Recognition of a CENP-V/GFA domain by a nanobody

A surface that mixes aromatic rings, charged side chains and exposed backbone is chemically demanding to bind, because a partner must cover the nonpolar groups while replacing the water it strips from the polar ones. The site studied here, on a CENP-V/GFA domain-containing protein from Alphaproteobacteria, was of this kind and consisted largely of loops.

The target sequence was: MKGHCHCGAVRWQSDGKVAWSCYCHCADCRRNCAAPVTAFFGLPHESVTWSGDAPRIYRSTDRVERLFCGTCGTQMAYRNADDRVNIHLYTATLEDPSALPPRFHVFHTARLPWLDLQDDLPRFDRTAG

The starting nanobody was: QVQLVESGGGMVQPGGSLRLSCAASGFTVSEYDMAWVRRAPGKGPEWVSTISSKEGSAYYADSVKGRFTISRDNAKNTLYLQMNSLKPEDTALYYCARFVMDLFSYDDDLSDYWGQGTQVTVSS

Predicted complex (target, then binder):
């Protein structure tokens, strides 16, 4: 699978197994992506190859890095030092985002009250460890 | 230490009912998103139902929607699954679990996340 930023300068590819795919309603992802909800999926850290320009890194906490394109600003990925297995990639960066639909919602209690997604997917108040 | 013990399984005819129980120790059930998962003979694990921690909202797989009800009893620290209108395809080993994102893995290797389970057999 492959993905890229809006301008194409930062690209990624992976032959890894997708661990999971979900909607995230948390305030941090909402602020970071300037969107009312985000979608992301997990891939093994080592399966993801970056090409073109290197992504820029914003350390939003001591444990959390947010990768983005330094040219166009597209948010590409999230990685957490406590997750040694998976990097989170934003679904919207996929070459074909329709191929990897979310399967559940996390941080659902933080959702914007005017956003009402009409699916039967499971909704969780937080991610479990 | 965290422990979950499933019970209440058995043999029933199609159309019958069972109530599964999941007794928890080492943590408070209402503080976590909780789930039921099943494994049918020769098949991988299938998510059945979830109850969310804060809102207490219940969610169900399409195959059980309208027939199964998840609930919890905070005084007994116990999770339940009421199963009505049972069908032969509901035959499986049923497990309860605290939610982890791996429950929805595209790979169905989840055996490290649950114990012995309780057997439900629906035979005509």
């Amino acid at each position: 699978m492959k993905g890229h930023c809006h301008c194409g300068a930062v690209r990624w590819q992976s032959d890894g197994k997708v661990a999971w795919s979900c909607y995230c309603h948390c305030a941090d992802c909402r602020r970071n992506c300037a969107a009312p909800v985000t979608a992301f999926f997990g891939l093994p850290h080592e399966s993801v190859t970056w090409s073109g320009d290197a992504p820029r890194i914003y350390r939003s906490t001591d444990r959390v890095e947010r990768l983005f394109c330094g040219t166009c600003g597209t948010q590409m990925a999230y990685r957490n030092a406590d997750d040694r297995v998976n990097i989170h990639l934003y679904t919207a960066t996929l070459e074909d985002p329709s191929a990897l639909p979310p399967r559940f919602h996390v941080f659902h209690t933080a959702r914007l009250p005017w956003l009402d997604l009409q699916d039967d997917l499971p909704r969780f108040d937080r991610t479990a460890g | 230490q965290v422990q979950l013990v499933e019970s209440g399984g058995g043999m029933v005819q199609p159309g019958g009912s069972l109530r599964l129980s999941c007794a928890a120790s080492g943590f408070t059930v209402s503080e976590y998103d909780m789930a039921w998962v099943r494994r049918a003979p020769g098949k991988g694990p299938e998510w059945v139902s979830t109850i969310s921690s804060k809102e207490g909202s219940a969610y169900y797989a399409d195959s059980v929607k309208g027939r199964f009800t998840i609930s919890r009893d905070n005084a007994k620290n116990t999770l339940y699954l009421q199963m009505n209108s049972l069908k032969p395809e509901d035959t499986a080993l049923y497990y309860c679990a605290r939610f982890v994102m791996d429950l929805f893995s595209y790979d169905d290797d989840l055996s490290d996340y649950w114990g012995q389970g309780t057997q439900v057999t629906v035979s005509s």

Residues were numbered sequentially along each chain, without an antibody numbering scheme. Each round applied edits to the parent sequence, the best design up to that point, and was judged against it. All structures and effects came from computation, and none was measured experimentally.

In round 1, D102L and S105N made predicted affinity fall sharply. Both positions lay in CDR3, where D102 had only grazed target W20 and S105 target A19. The variant could not be placed reliably on the target, a result that such marginal contacts did not explain.

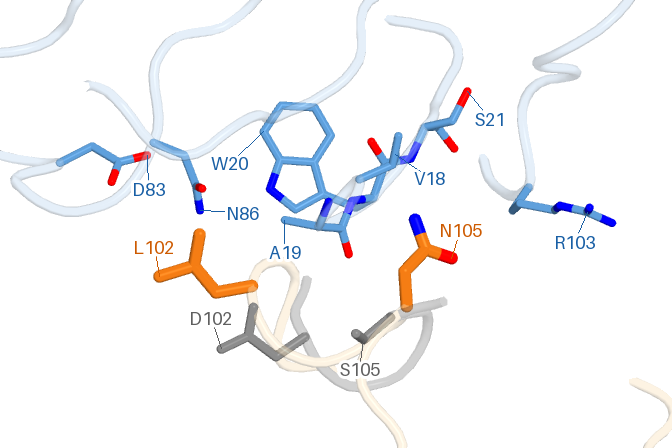
Edits D102L and S105N near target A19 and W20, with old side chains in gray, new ones in orange and target residues in blue. Dashes in these pictures mark polar contacts in a single prediction; the text goes by what most predictions agree on, which may be fewer bonds.

Round 2 combined D33M in CDR1 with T50Y in CDR2 and was strongly disfavored by the calculation. Both original residues had rested against target F124, and D33 had also hydrogen-bonded to the backbone of target D125. No dependable complex emerged. Methionine cannot reproduce the hydrogen bonding of a carboxylate, and tyrosine is much larger than threonine, so either lost polarity or crowding could have been responsible.

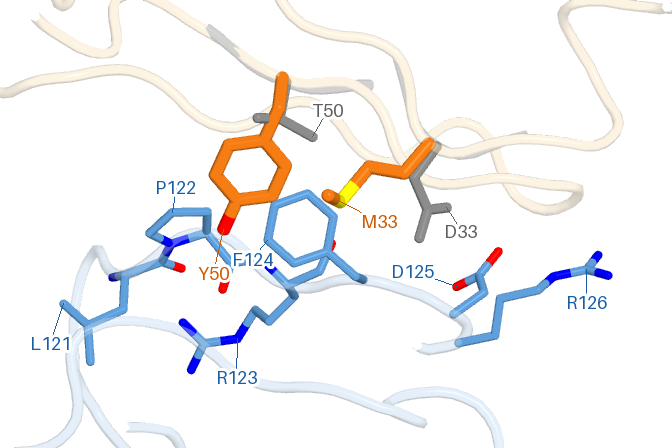
Edits D33M and T50Y, overlaid on the earlier pose, beside target R123, F124 and D125.

D33N and the CDR2 edit E55M, in round 3, were expected to reduce affinity greatly. E55 had formed a salt bridge with target R111, which methionine could not supply, while asparagine kept the approximate shape of D33 without its charge. Both acids had been close to target D125, but any relief of repulsion was apparently insufficient, since the binding mode became uncertain.

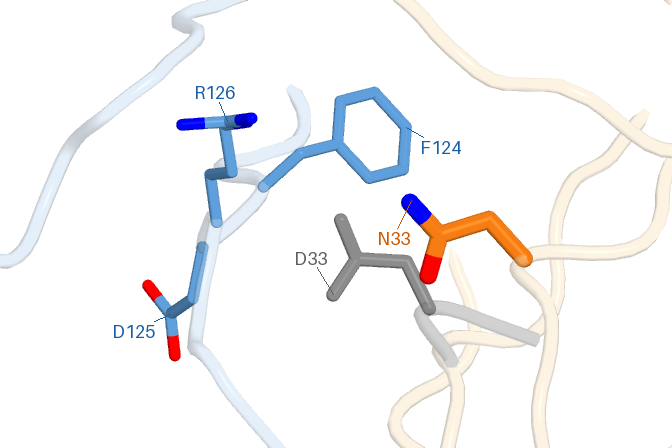
Edit D33N beside target F124, D125 and R126.

With Y32H in CDR1 and F104I in CDR3, predicted affinity rose in round 4. Binder F104 had lain against target F104, P122 and F124; isoleucine kept the first two and met target R103 in place of F124. Neither residue at binder position 32 made a persistent contact. Elsewhere, binder T50 and Y59 gained hydrogen bonds to the target R123 backbone and D125, respectively, while binder E31 and S53 lost backbone hydrogen bonds. The benefit could not be assigned to either edit, and both entered the parent sequence.

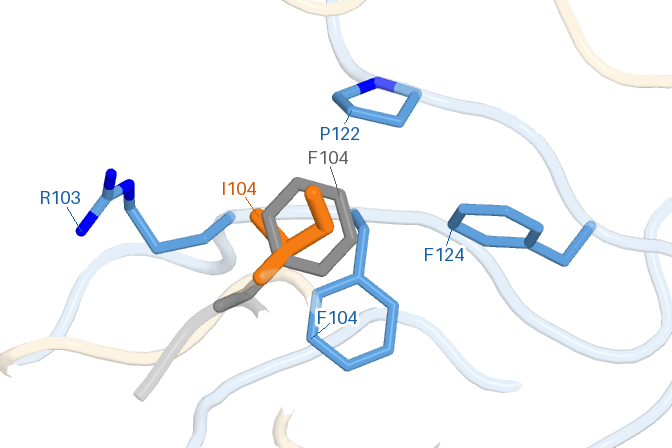
Edit F104I among target R103, F104, P122 and F124.

Round 5 introduced V29F in CDR1, S52G in CDR2 and the reversion I104F, and predicted affinity increased. The restored ring regained target F124, plausibly a good match for this aromatic patch. Glycine gave up the hydrogen bond from S52 to target D125, but binder S57 formed one instead. Position 29 had no lasting contact before or after, so any contribution was probably indirect. All three edits were carried forward.

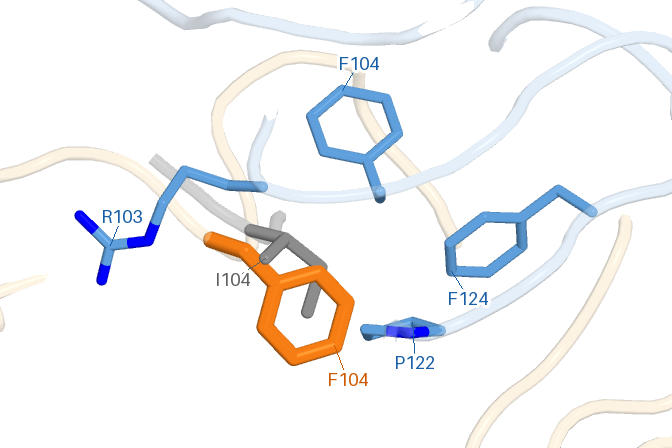
Edit I104F among target R103, F104, P122 and F124.

The adjacent CDR3 edits S105F and Y106L left predicted affinity essentially unchanged in round 6. Y106 had contacted target V18, S21, L100 and R103 and hydrogen-bonded to the backbone of target P101. Leucine retained none of this, but F105 spread across target V18 to S21 and R103. One ring seemed to compensate for the other, and the parent sequence was retained.

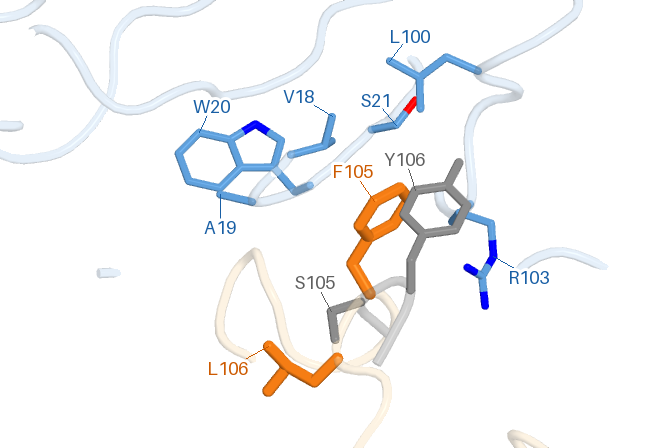
Edits S105F and Y106L near target V18 to S21, L100 and R103, with the old binder overlaid on the new pose.

In round 7, K54A in CDR2 and D102I produced a large decrease in predicted affinity. K54 had touched target R126 despite their shared positive charge, and D102 had brushed target A19 and W20. Neither replacement engaged the target. These small losses hardly accounted for the result, although, as in round 1, a hydrophobic residue had replaced an aspartate that might have supported the CDR3 conformation.

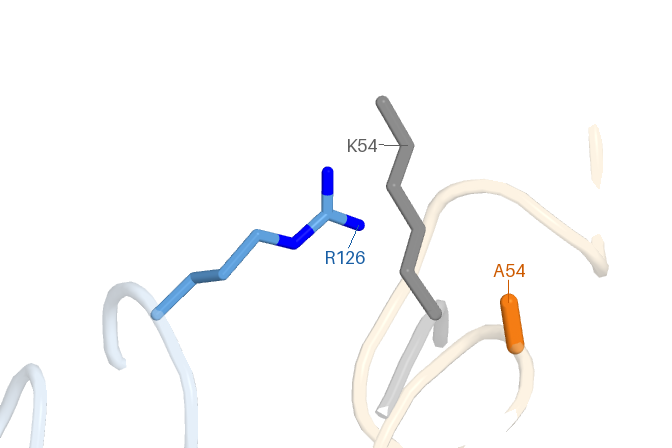
Edit K54A beside target R126.

The calculation strongly disfavored the CDR3 pair F99L and S105N in round 8. F99 had reached target F104, V106, F124, T127 and A128, whereas leucine reached only F124. N105 gained a hydrogen bond to the backbone of target A19, but binder Y106 lost much of its packing. A likely, though unisolated, cause was that leucine could not span the surface covered by the ring.

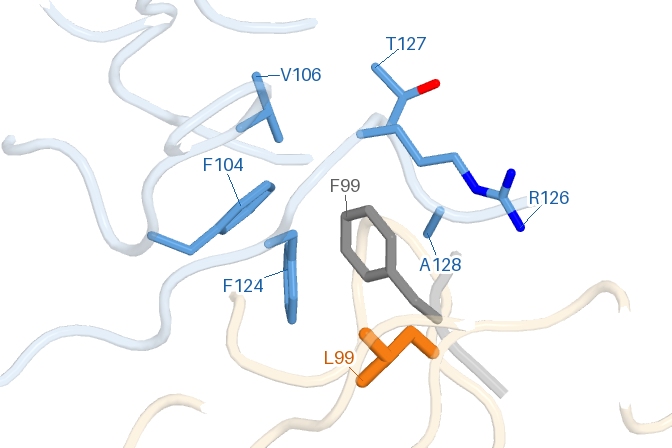
Edit F99L among target F104, V106, F124, T127 and A128.

Round 9 made two CDR2 edits, K54S and A58G, which together were expected to enhance affinity. Serine removed the positive charge beside target R126, and position 58 made no stable contact in either form. Binder W47, in the framework, gained packing and a hydrogen bond to the backbone at target D120, and binder D33 regained target F124, although binder Y106 lost target S21, L100 and P101. Reduced repulsion may have helped; if so, the same relief in round 7 had been outweighed, perhaps by D102I. Both edits joined the parent sequence.

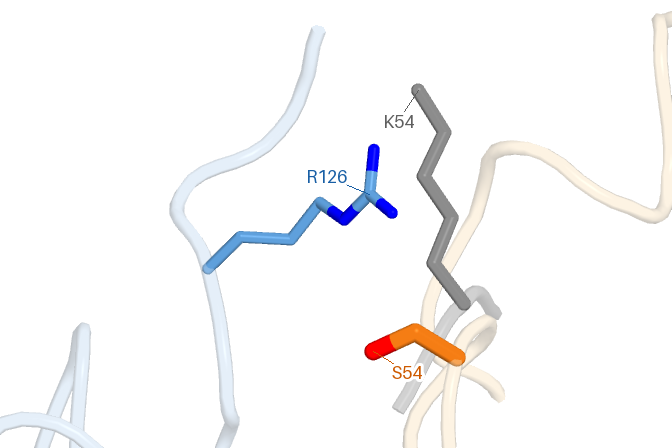
Edit K54S beside target R126.

After F104V and S105D in round 10, predicted affinity fell steeply. The nanobody adopted a different pose, with V104 against target C26 and F107 and D105 in a salt bridge with target R66. Binder position 104 had thus left the patch formed by target F104, P122 and F124. The new contacts belonged to a poorer arrangement and said little about what the original site preferred.

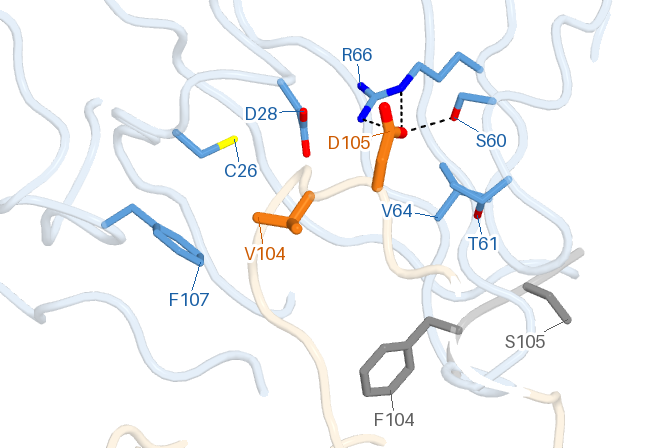
Edits F104V and S105D near target C26, D28, R66 and F107, with the old binder overlaid on the new pose.

Round 11 combined Y59N in CDR2 with V100G and Y106F in CDR3, and predicted affinity decreased. Y59 had hydrogen-bonded to target H108 and D125, but the shorter asparagine kept only the packing against target R123. Glycine lost most of the contact between V100 and target A128. F106 added target V18 and L100 to its contact with R103, apparently too little to offset these losses.

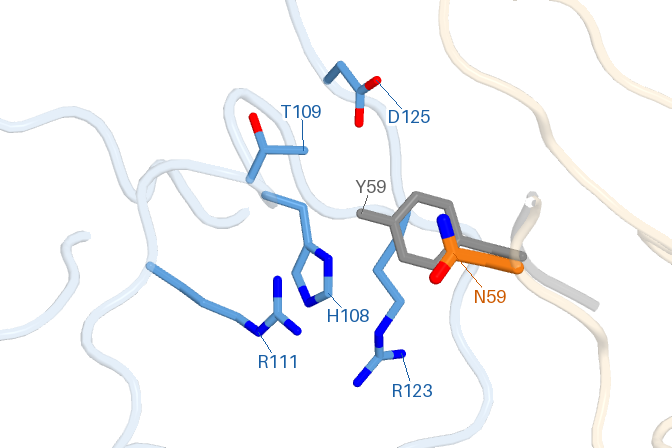
Edit Y59N near target H108, R123 and D125.

S53K in CDR2, with M101I and S105G in CDR3, was heavily disfavored by the calculation in round 12. S53 had hydrogen-bonded to target R126, and M101 had nestled among target W20, F104, V106 and T127. With no credible placement for the variant, the causes remained conjectural: lysine might have repelled the arginine, and branched isoleucine might have fitted poorly where flexible methionine had lain.

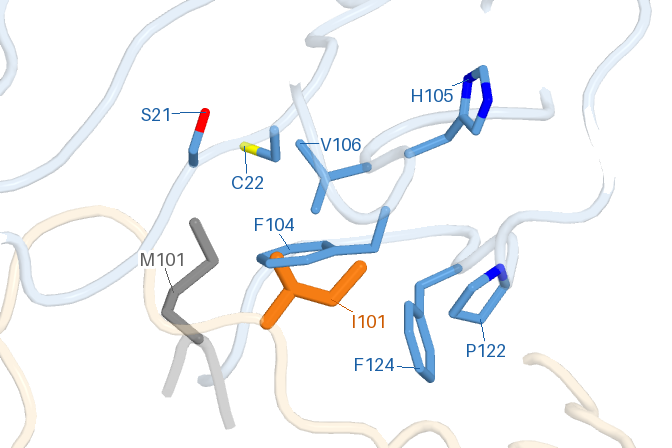
Edit M101I, overlaid on the earlier pose, near target C22, F104, V106 and F124.

In round 13, D102F and F104L lowered predicted affinity substantially. The new F102 took over the contacts with target F104, P122 and F124, leaving L104 in glancing contact with target A19, while binder L103 met target W20. This suggested that CDR3 had shifted register, and that supplying a ring to the patch was not sufficient if the loop had to rearrange to deliver it.

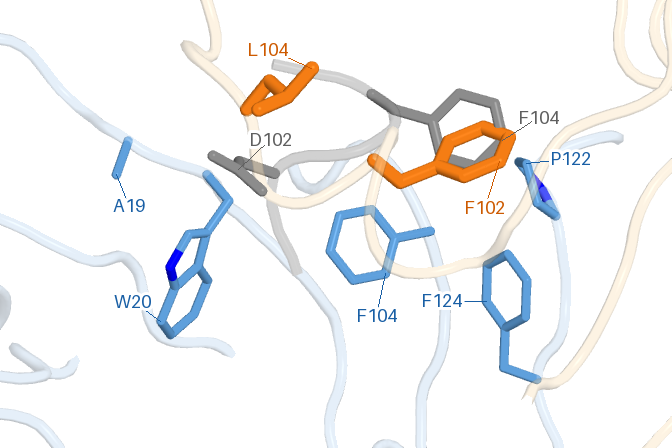
Edits D102F and F104L near target A19, W20, F104, P122 and F124.

Round 14 brought together S54K, F104L and Y106F, which were expected to reduce affinity markedly. Leucine here kept the same target partners as binder F104, but the pose shifted, F106 lost target R103, and binder W47 parted from target D120. K54 made no consistent contact, so renewed repulsion was not evident. No single edit could be held responsible.

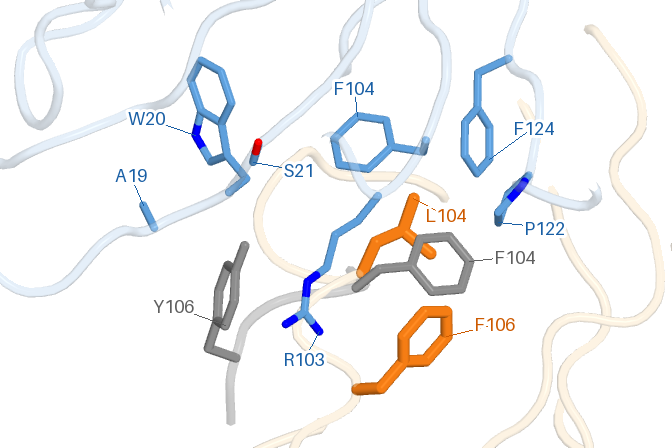
Edits F104L and Y106F near target R103, F104, P122 and F124.

With the CDR1 edits H32Y and D33W in round 15, predicted affinity fell far below that of the parent sequence. H32 had merely skimmed target G129, whereas D33 had hydrogen-bonded to the backbones of target D125 and R126. The variant had no well-defined binding mode. Because the starting design had accommodated Y32, the likelier cause was the bulky indole placed at a tight polar contact.

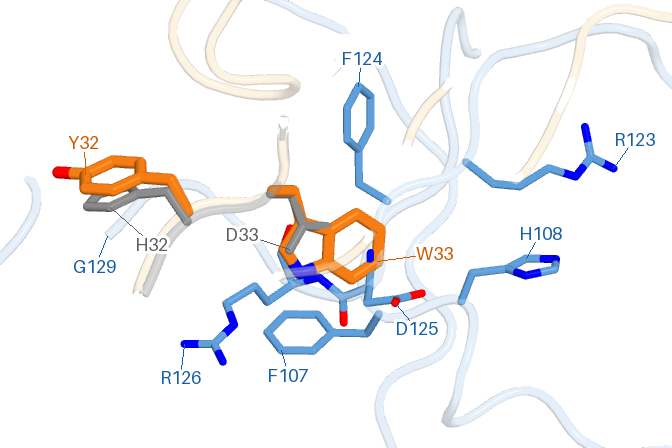
Edits H32Y and D33W, overlaid on the earlier pose, near target F124, D125, R126 and G129.

S53G and M101V, in round 16, were strongly disfavored by the calculation. Glycine lost the hydrogen bond to target R126, and valine touched only target A128 instead of the hydrophobic group around target W20 and F104. Binder W47 and T50 also lost their hydrogen bonds to the target backbone. As in round 12, positions 53 and 101 changed together, so their contributions could not be separated.

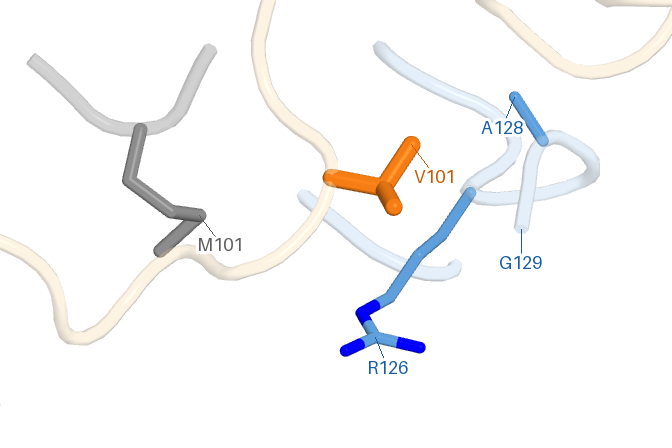
Edit M101V near target R126, A128 and G129, with the old binder overlaid on the new pose.

Round 17 paired S105Y with D107A in CDR3, and predicted affinity fell. Tyrosine lay against target A19, W20 and R103 and hydrogen-bonded to the backbone of target S21. Alanine, however, removed the salt bridge to target K17, and binder D33 lost its packing against target F124. These losses seemed to outweigh the added aromatic contact.

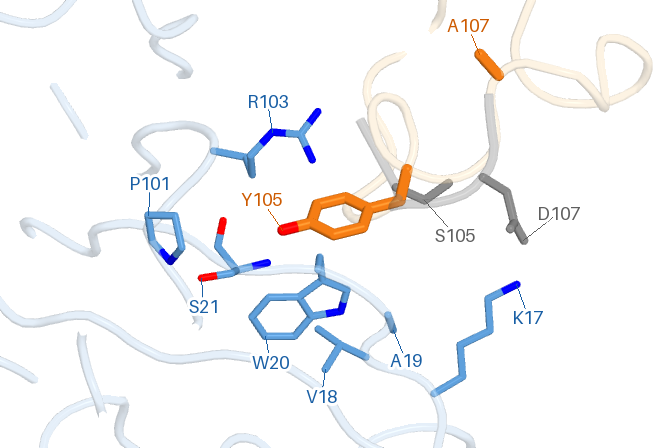
Edits S105Y and D107A near target K17, A19, W20, S21 and R103.

In round 18, D33W and Y106Q decreased predicted affinity severely. The edits removed the carboxylate that bound the target backbone at D125 and R126 and the ring that rested on target R103, and no trustworthy complex was obtained. Other replacements of Y106 had still yielded a pose, which pointed toward D33W as the more disruptive edit.

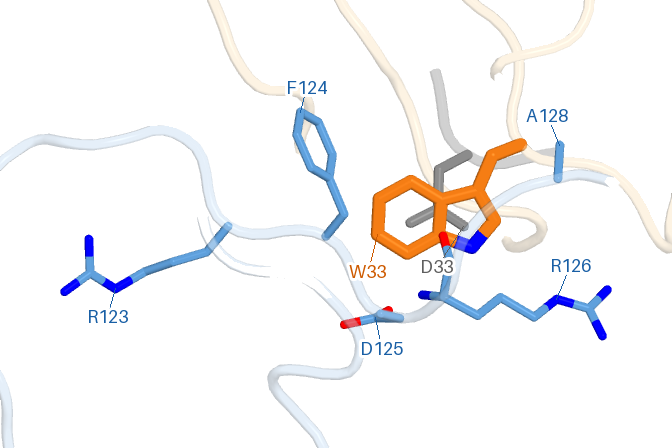
Edit D33W beside target F124, D125 and R126.

The best design overall was that of round 9. It carried V29F, Y32H, S52G, K54S and A58G, had a confidently modelled interface, and far exceeded the starting nanobody in predicted affinity. None of these five residues made substantial contact with the target, suggesting that the gains came from adjusting how other residues met it.

Its sequence was: QVQLVESGGGMVQPGGSLRLSCAASGFTFSEHDMAWVRRAPGKGPEWVSTIGSSEGSGYYADSVKGRFTISRDNAKNTLYLQMNSLKPEDTALYYCARFVMDLFSYDDDLSDYWGQGTQVTVSS

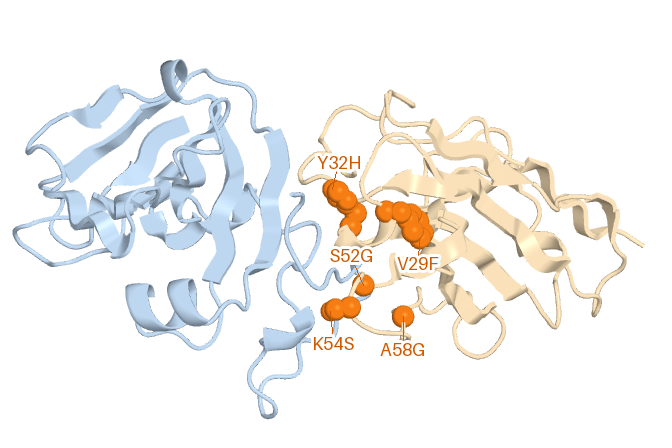
The whole final complex, with the target in pale blue, the binder in pale orange and the side chains that differ from the start as orange spheres.

Taken together, the predictions favored a binder with a hydrophobic CDR3 core beside a polar network. In the core, phenylalanines at binder positions 99 and 104 and a flexible methionine at 101 covered target W20, F104, V106, P122 and F124. Along the target segment from D120 to R126, the favored design used a small carboxylate at 33, small hydroxyl side chains at 50 and 53, and the hydrogen-bonding aromatics W47 and Y59. An acid at binder position 107 paired with target K17, while an aromatic ring at either 105 or 106 served about equally well.

The predictions argued against replacing binder D33, making 102 hydrophobic, shortening 59 or 99, or placing a β-branched residue at 101. Aliphatic residues at 104 were unreliable: isoleucine appeared in a favored variant, but valine and leucine only in disfavored ones. Since every round changed more than one residue, these preferences remained inferences. Overall, the calculation favored preserving the core and the hydrogen bonds to the target backbone while varying the CDR1 and CDR2 residues around them.